# Nanobody design against a bacterial DUF2914 protein

The target was a bacterial DUF2914 domain-containing protein, and the sequence used may represent just one domain of it.

Target sequence: MSGAQDESQSGQAAGEQLFQVARLVIAGSIDNLEPVGIVDAFAASTEKVYCFLEANQIREDTTASFVWYHGETKMAAVDLPLRQGARWRTYSSKKLGGKTGDWRVEIQDAEGNVLEVVGFTVE

Starting nanobody sequence: EVQLVESGGGLVKPGGSLRLSCAASGFTLSLFTMAWFRQAPGKEREFVSAIRATGALNYADSVKGRFTISRDNAKNSLYLQMNSLRAEDTAVYYCARKGLGRVTLEEELFIYWGQGTLVTVSS

Here is the predicted structure of the unmutated complex.
Amino acid sequence: MSGAQDESQSGQAAGEQLFQVARLVIAGSIDNLEPVGIVDAFAASTEKVYCFLEANQIREDTTASFVWYHGETKMAAVDLPLRQGARWRTYSSKKLGGKTGDWRVEIQDAEGNVLEVVGFTVE
Amino acid sequence: EVQLVESGGGLVKPGGSLRLSCAASGFTLSLFTMAWFRQAPGKEREFVSAIRATGALNYADSVKGRFTISRDNAKNSLYLQMNSLRAEDTAVYYCARKGLGRVTLEEELFIYWGQGTLVTVSS
């Protein structure tokens, strides 16, 4: 009788994701851990905006990096915890500093893989 | 404002090729999930292909291996290369940009649409 170890499987190259992105939005505010005022454009007078992430299928405690760009310029990178489980909600905010034009947030896993991107404009 | 303008439709024989273009204005195309949908006469609009901001590609089973979606950041344009065309590919083809929210590719999640360009595959 073999005591075979049940190895998790072959078709999975290195880089299997520890979590999945379920929702990714830009909003004017967060209330009770839900985004409010979900939009993709803001006036130049807007002081700050929020990027909301709902992750699911979180296989182990890990982090999501919110990487904020204005055009080609990295403005900030924020690592936020995700707890193992079915679902985790978190968010990052960014003061816009009067910078108009195209912005985006990349969601990266702990290995630096870009899992999803959301963009917005400021005018 | 967000605008999408399709072009490149026309009459083509079965087995032929055609390249559709979608010029985007009012936003940086590569920061959003972009897709092609099509609507044949008397049928519901259906998904054809998408390219996510990450560069990830998705194709409907009916077009895999024959159609290729791509984008050109310098021209802020989305393309659909259609090869080995068949009569059932006859449809109005629409360029669309996905809205915020869930990351899935259901038609209801696409909120900006072009006017469409007609492709007719006929001998």

The site comprised the target's strand residues Val21 to Ile26, Glu54, Asp102 to Arg104 and Glu116 to Gly119, together with loop residues Ile38 to Asp40 and Val114. Numbering runs sequentially along each chain and follows no antibody scheme.

All structures and binding effects described here were computed, not measured. Each variant was built on and compared with the best design so far, called the template.

## 1. G101A/R102E

Predicted affinity fell with G101A/R102E in CDR3. The pair restricted a flexible glycine and reversed a charge, but neither the starting design nor this variant could be placed reliably on the target, so no contacts explained the loss. The starting design remained the template.

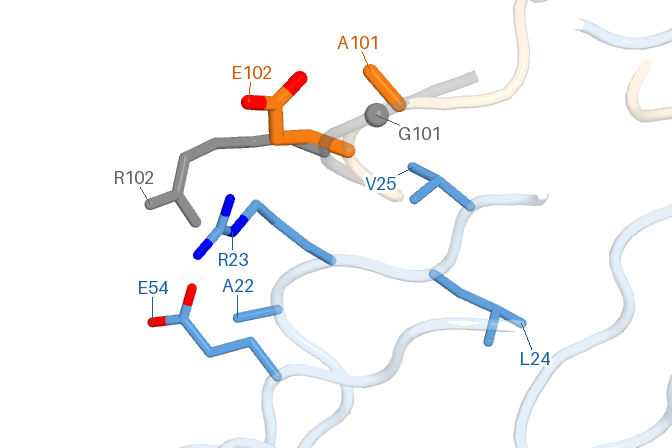
G101A/R102E near target Ala22 to Val25 and Glu54, with old side chains gray, new ones orange and target residues blue. Only one of the repeated predictions is pictured each time, with dashes for its possible hydrogen bonds; some don't hold up in repeat predictions, and the text doesn't count them.

## 2. T33V/L57I

The modelled interface improved with T33V/L57I, in CDR1 and CDR2 respectively, and this variant became the template. The nanobody now adopted a defined binding position. Neither new side chain touched the target consistently, so the benefit may have come indirectly through loop shape.

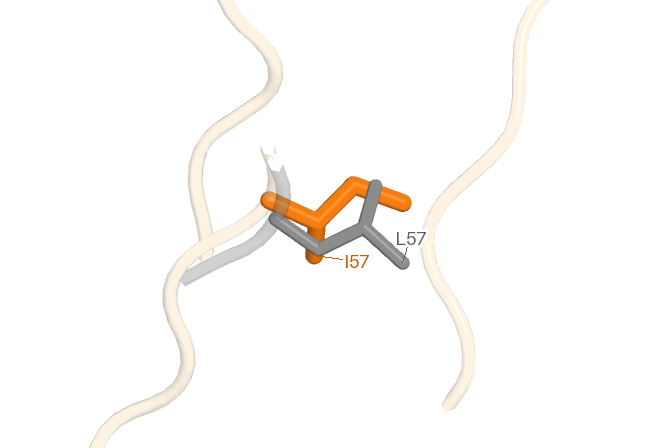
L57I, with no target residue close enough to be drawn.

## 3. A53L/N58Y

A53L/N58Y in CDR2 was predicted to destabilize the complex greatly. In the template, binder Ala53 rested against target Val117, while binder Asn58 had no regular partner. With both enlarged, the binding position became uncertain. Crowding was a possible cause, but could not be assigned to either substitution.

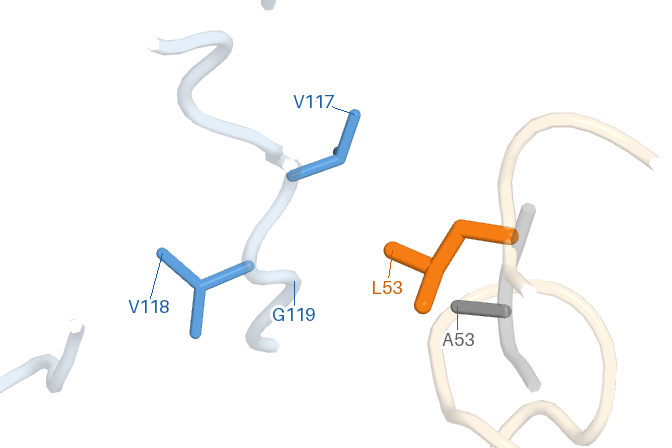
A53L beside target Val117, Val118 and Gly119.

## 4. T28I/T54E

With T28I/T54E, predicted affinity fell sharply. Thr28 in CDR1 had hydrogen-bonded to target Asp102, and Thr54 in CDR2 had lain against target Glu116 and Val117. The variant did not dock convincingly, perhaps because isoleucine lacked the hydroxyl, because glutamate brought negative charge close to Glu116, or both.

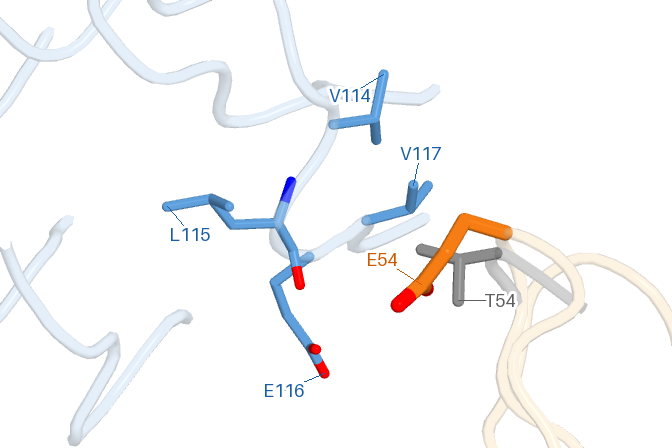
T54E alongside target Val114 to Val117.

## 5. T28Y

The modelled interface deteriorated severely with T28Y alone. Binder Thr28 had donated a hydrogen bond to target Asp102, whereas the tyrosine variant found no dependable placement. Tyrosine carries its hydroxyl beyond a bulky ring, which suggested that size and reach mattered here.

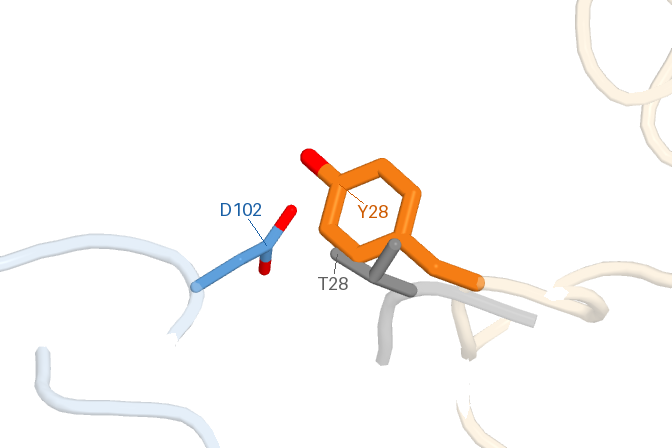
T28Y next to target Asp102.

## 6. R97N/L100K

R97N/L100K in CDR3 lowered predicted affinity. Binder Arg97 had formed a salt bridge with target Asp40, and binder Leu100 had covered target Val25 and Ile38 to Asp40. No reliable complex emerged. Either removing the salt bridge or placing a charge among hydrophobic residues could have been responsible.

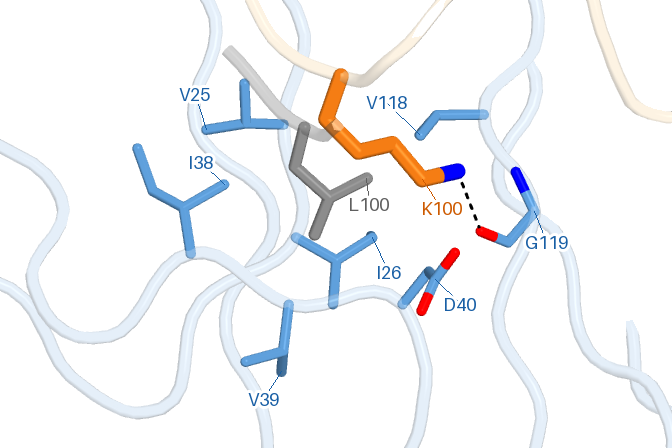
L100K among target Val25, Ile26, Ile38 to Asp40, Val118 and Gly119.

## 7. R102W/E108S

Predicted affinity rose with R102W/E108S in CDR3, and both substitutions entered the template. Binder Arg102 had only grazed target Ala22 and Arg23, whereas tryptophan packed against both and removed a like charge near Arg23. Binder position 108 made no lasting contact before or after, although an indirect contribution remained possible.

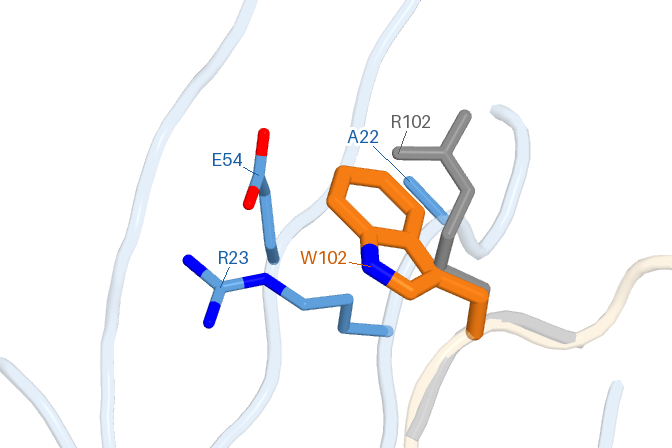
R102W with target Ala22, Arg23 and Glu54.

## 8. V33I/G101Q

A large fall in predicted affinity followed V33I/G101Q. Binder Val33 had brushed target Glu116, and binder Gly101 had shared a backbone hydrogen bond with target Leu24. Added bulk at either position might have disturbed the fit, but the variant's placement was too uncertain to show how.

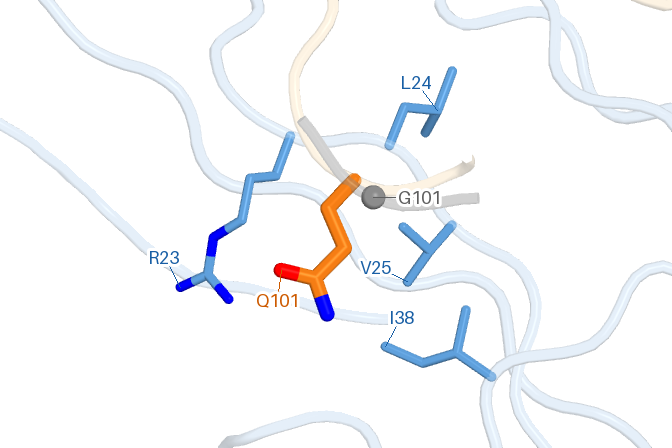
G101Q near target Arg23, Leu24, Val25 and Ile38.

## 9. F32H/G101E

F32H/G101E left predicted affinity about the same, and the template was kept. His32 in CDR1 lay against target Asp40 as phenylalanine had. Binder Glu101 preserved the backbone bond to target Leu24, formed a salt bridge with Arg23 and packed against Arg23, Val25 and Ile38. Binder Leu100 lost its contact with Val25, which, along with the cost of desolvating glutamate, may have offset those additions.

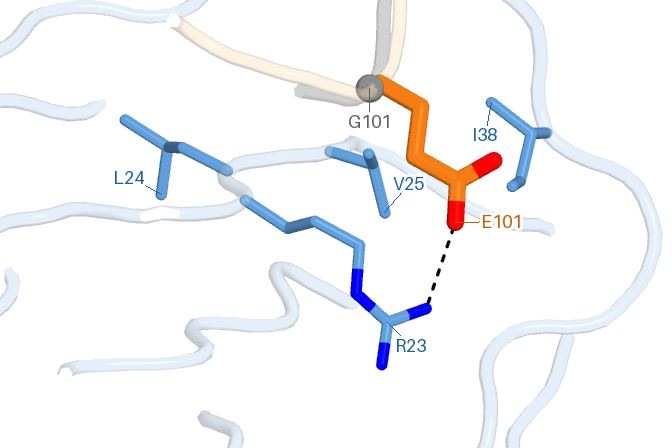
G101E beside target Arg23, Leu24, Val25 and Ile38.

## 10. L100Q

L100Q in CDR3 was predicted to stabilize the complex greatly and was carried forward. Leucine had offered only packing, against target Val25 and Ile38 to Asp40. Glutamine hydrogen-bonded to the backbone of target Ile26 and Val39 while fitting against Ile26, Ile38 and Val118. Its amide apparently satisfied polar backbone groups within an otherwise hydrophobic patch, outweighing a lost contact between binder Leu31 and target Gly119.

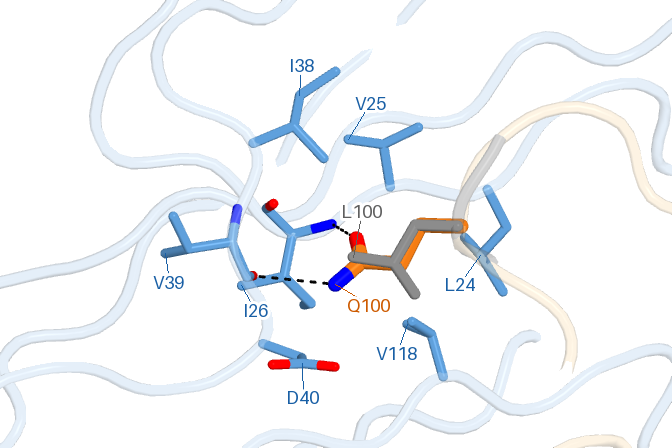
L100Q among target Leu24 to Ile26, Ile38 to Asp40 and Val118.

## 11. Q100M/V103G

Predicted affinity dropped steeply with Q100M/V103G in CDR3, and the binding position was no longer well defined. Methionine lacked the amide that had bonded to target Ile26 and Val39. Binder Val103 had contacted target Val21, Ala22 and Glu116 and paired with the Ala22 backbone. Glycine removed that side chain and may have loosened the loop, so either substitution could have contributed.

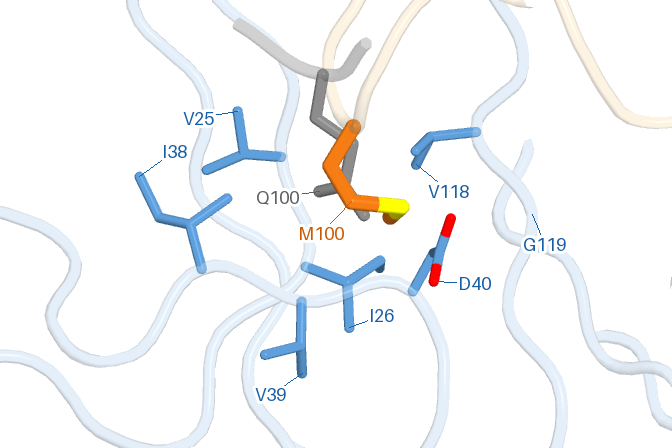
Q100M near target Val25, Ile26, Ile38 to Asp40, Val118 and Gly119.

## 12. V103T

The modelled interface was about as good with V103T, which was not adopted. Threonine, shaped much like valine, retained the backbone pairing with target Ala22 and the packing against Val21 and Glu116. It added hydrogen bonds to the Val21 and Ala22 backbone but no longer packed against Ala22, and binder Thr54 lost contact with target Val117. Gains and losses appeared to cancel.

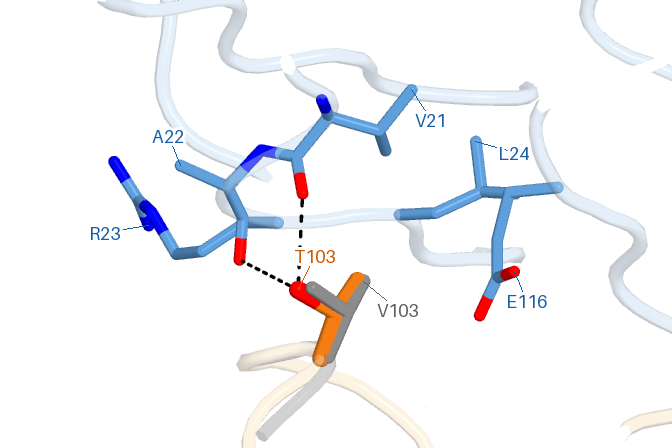
V103T alongside target Val21 to Leu24 and Glu116.

## 13. Q100N

Q100N was predicted to destabilize the complex. Asparagine still hydrogen-bonded to the backbone of target Ile26 and Val39 and touched Val118, but it gave up the packing against Ile26 and Ile38. Glutamine's extra methylene therefore seemed to matter in addition to its amide.

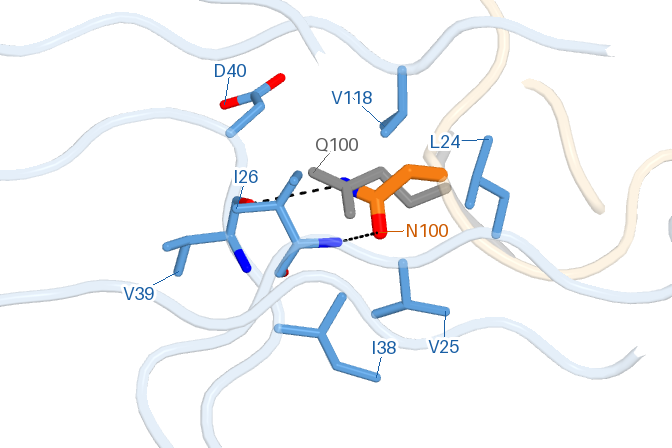
Q100N with target Leu24 to Ile26, Ile38 to Asp40 and Val118.

## 14. V33N

Predicted affinity held roughly level with V33N in CDR1, so the template kept valine. A glancing contact with target Glu116 became a hydrogen bond. That bond may simply have replaced ones that both groups otherwise made with water.

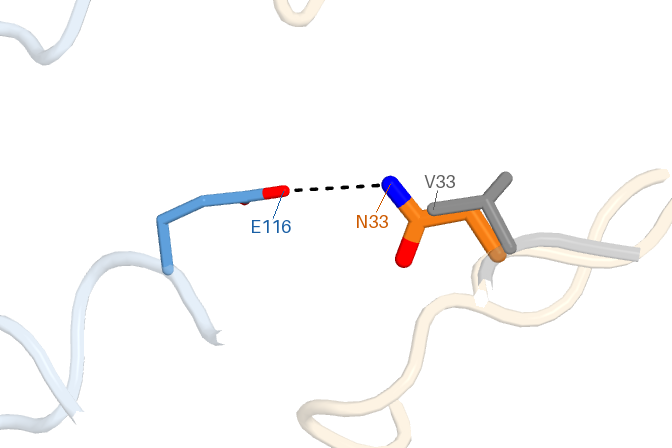
V33N next to target Glu116.

## 15. W102P/V103I

W102P/V103I made no appreciable difference to predicted stability and was not retained. Binder Pro102 contacted target Arg23 but not Ala22, while binder Ile103 reproduced valine's packing and backbone bond. An aromatic ring at position 102 thus appeared dispensable, at least beside isoleucine.

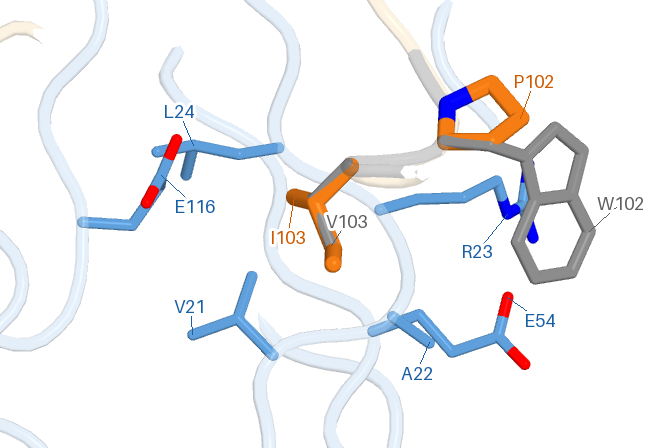
W102P/V103I near target Val21 to Leu24, Glu54 and Glu116.

## 16. F32A/Q100I

With F32A/Q100I, the modelled interface deteriorated. Binder Ala32 lost phenylalanine's contact with target Asp40. Binder Ile100 lay against target Val25, Ile38, Asp40 and Val118 but could not supply glutamine's hydrogen bonds. Both losses were plausible causes, and their shares remained unresolved.

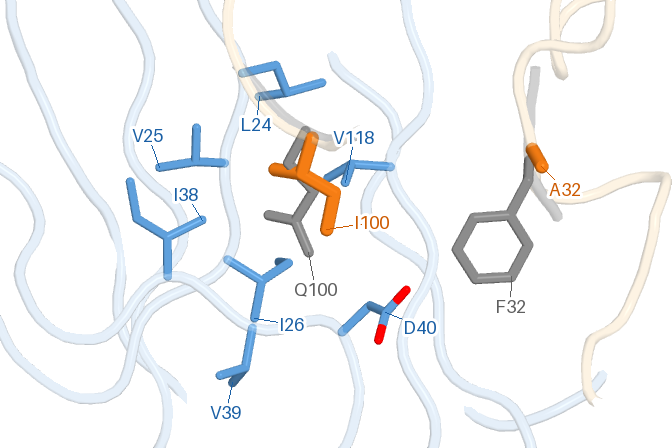
F32A/Q100I with target Leu24 to Ile26, Ile38 to Asp40 and Val118.

## 17. A53L

Predicted affinity fell with A53L on its own. Leucine extended the CDR2 contact from target Val117 to Val118 as well, while binder Leu31 exchanged target Arg104 for Gly119. That shift suggested that the larger side chain nudged neighboring CDR1 into a less favorable fit.

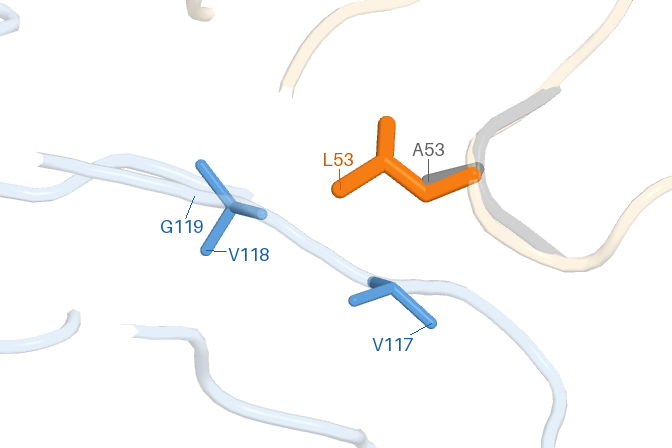
A53L near target Val117, Val118 and Gly119.

## 18. Q100A

The complex was predicted to be less stable with Q100A. Alanine touched only target Val25, losing glutamine's hydrogen bonds and its packing against Ile26, Ile38 and Val118. A new contact between binder Phe32 and target Gly119 evidently did not compensate.

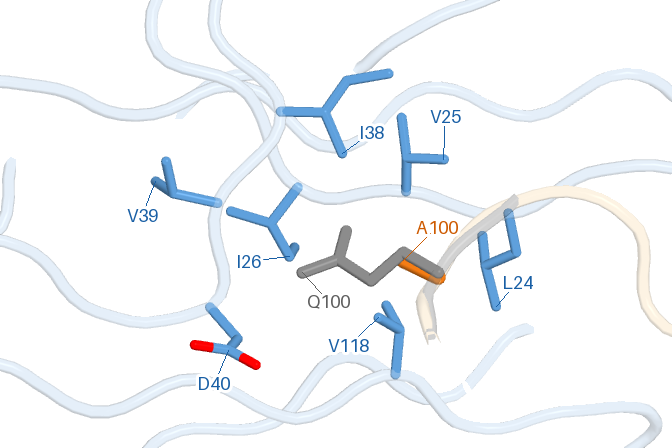
Q100A among target Leu24 to Ile26, Ile38 to Asp40 and Val118.

## What this target wants from a binder

The best design was variant 10, which carried T33V/L57I/L100Q/R102W/E108S. Its predicted affinity was far above that of the starting design, and its interface was modelled with confidence.

Final nanobody sequence: EVQLVESGGGLVKPGGSLRLSCAASGFTLSLFVMAWFRQAPGKEREFVSAIRATGAINYADSVKGRFTISRDNAKNSLYLQMNSLRAEDTAVYYCARKGQGWVTLEESLFIYWGQGTLVTVSS

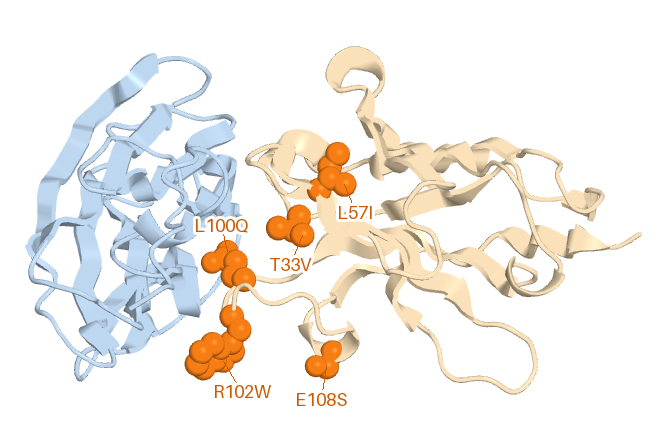
The whole final complex, with the target pale blue, the binder pale orange and side chains that differ from the start as orange spheres.

The predictions favored, above all, glutamine at binder position 100, where it bonded to the backbone of target Ile26 and Val39 while packing among hydrophobic side chains. Leucine, asparagine and alanine each did worse in direct comparisons.

Binder positions 101 to 103 ran along the target's Val21 to Leu24 strand, with backbone hydrogen bonds at either end. The favored design had glycine, tryptophan and valine there, with some latitude. Threonine served about as well at 103, and paired variants tolerated glutamate at 101, or proline at 102 with isoleucine at 103. Every tolerated side chain at 103 was β-branched.

Around this core, binder Arg52 and Arg97 formed salt bridges with target Glu116 and Asp40, respectively, although neither was tested alone. Binder Leu31 lay against target Asp102 and Arg104, binder Phe32 against Asp40, and binder Thr54 against Glu116 and Val117. The predictions preferred compact residues at binder positions 28 and 53: threonine to hydrogen-bond with target Asp102, and alanine to fit against Val117.

The modelling argued against bulk at 28 or 53 and against shortening or removing the amide side chain at 100. Paired substitutions cast more tentative doubt on an acid at 54, glycine at 103 and removal of Arg97 or the ring at 32. Extra polar contacts at 33, 101 and 103 brought no clear rise in predicted affinity.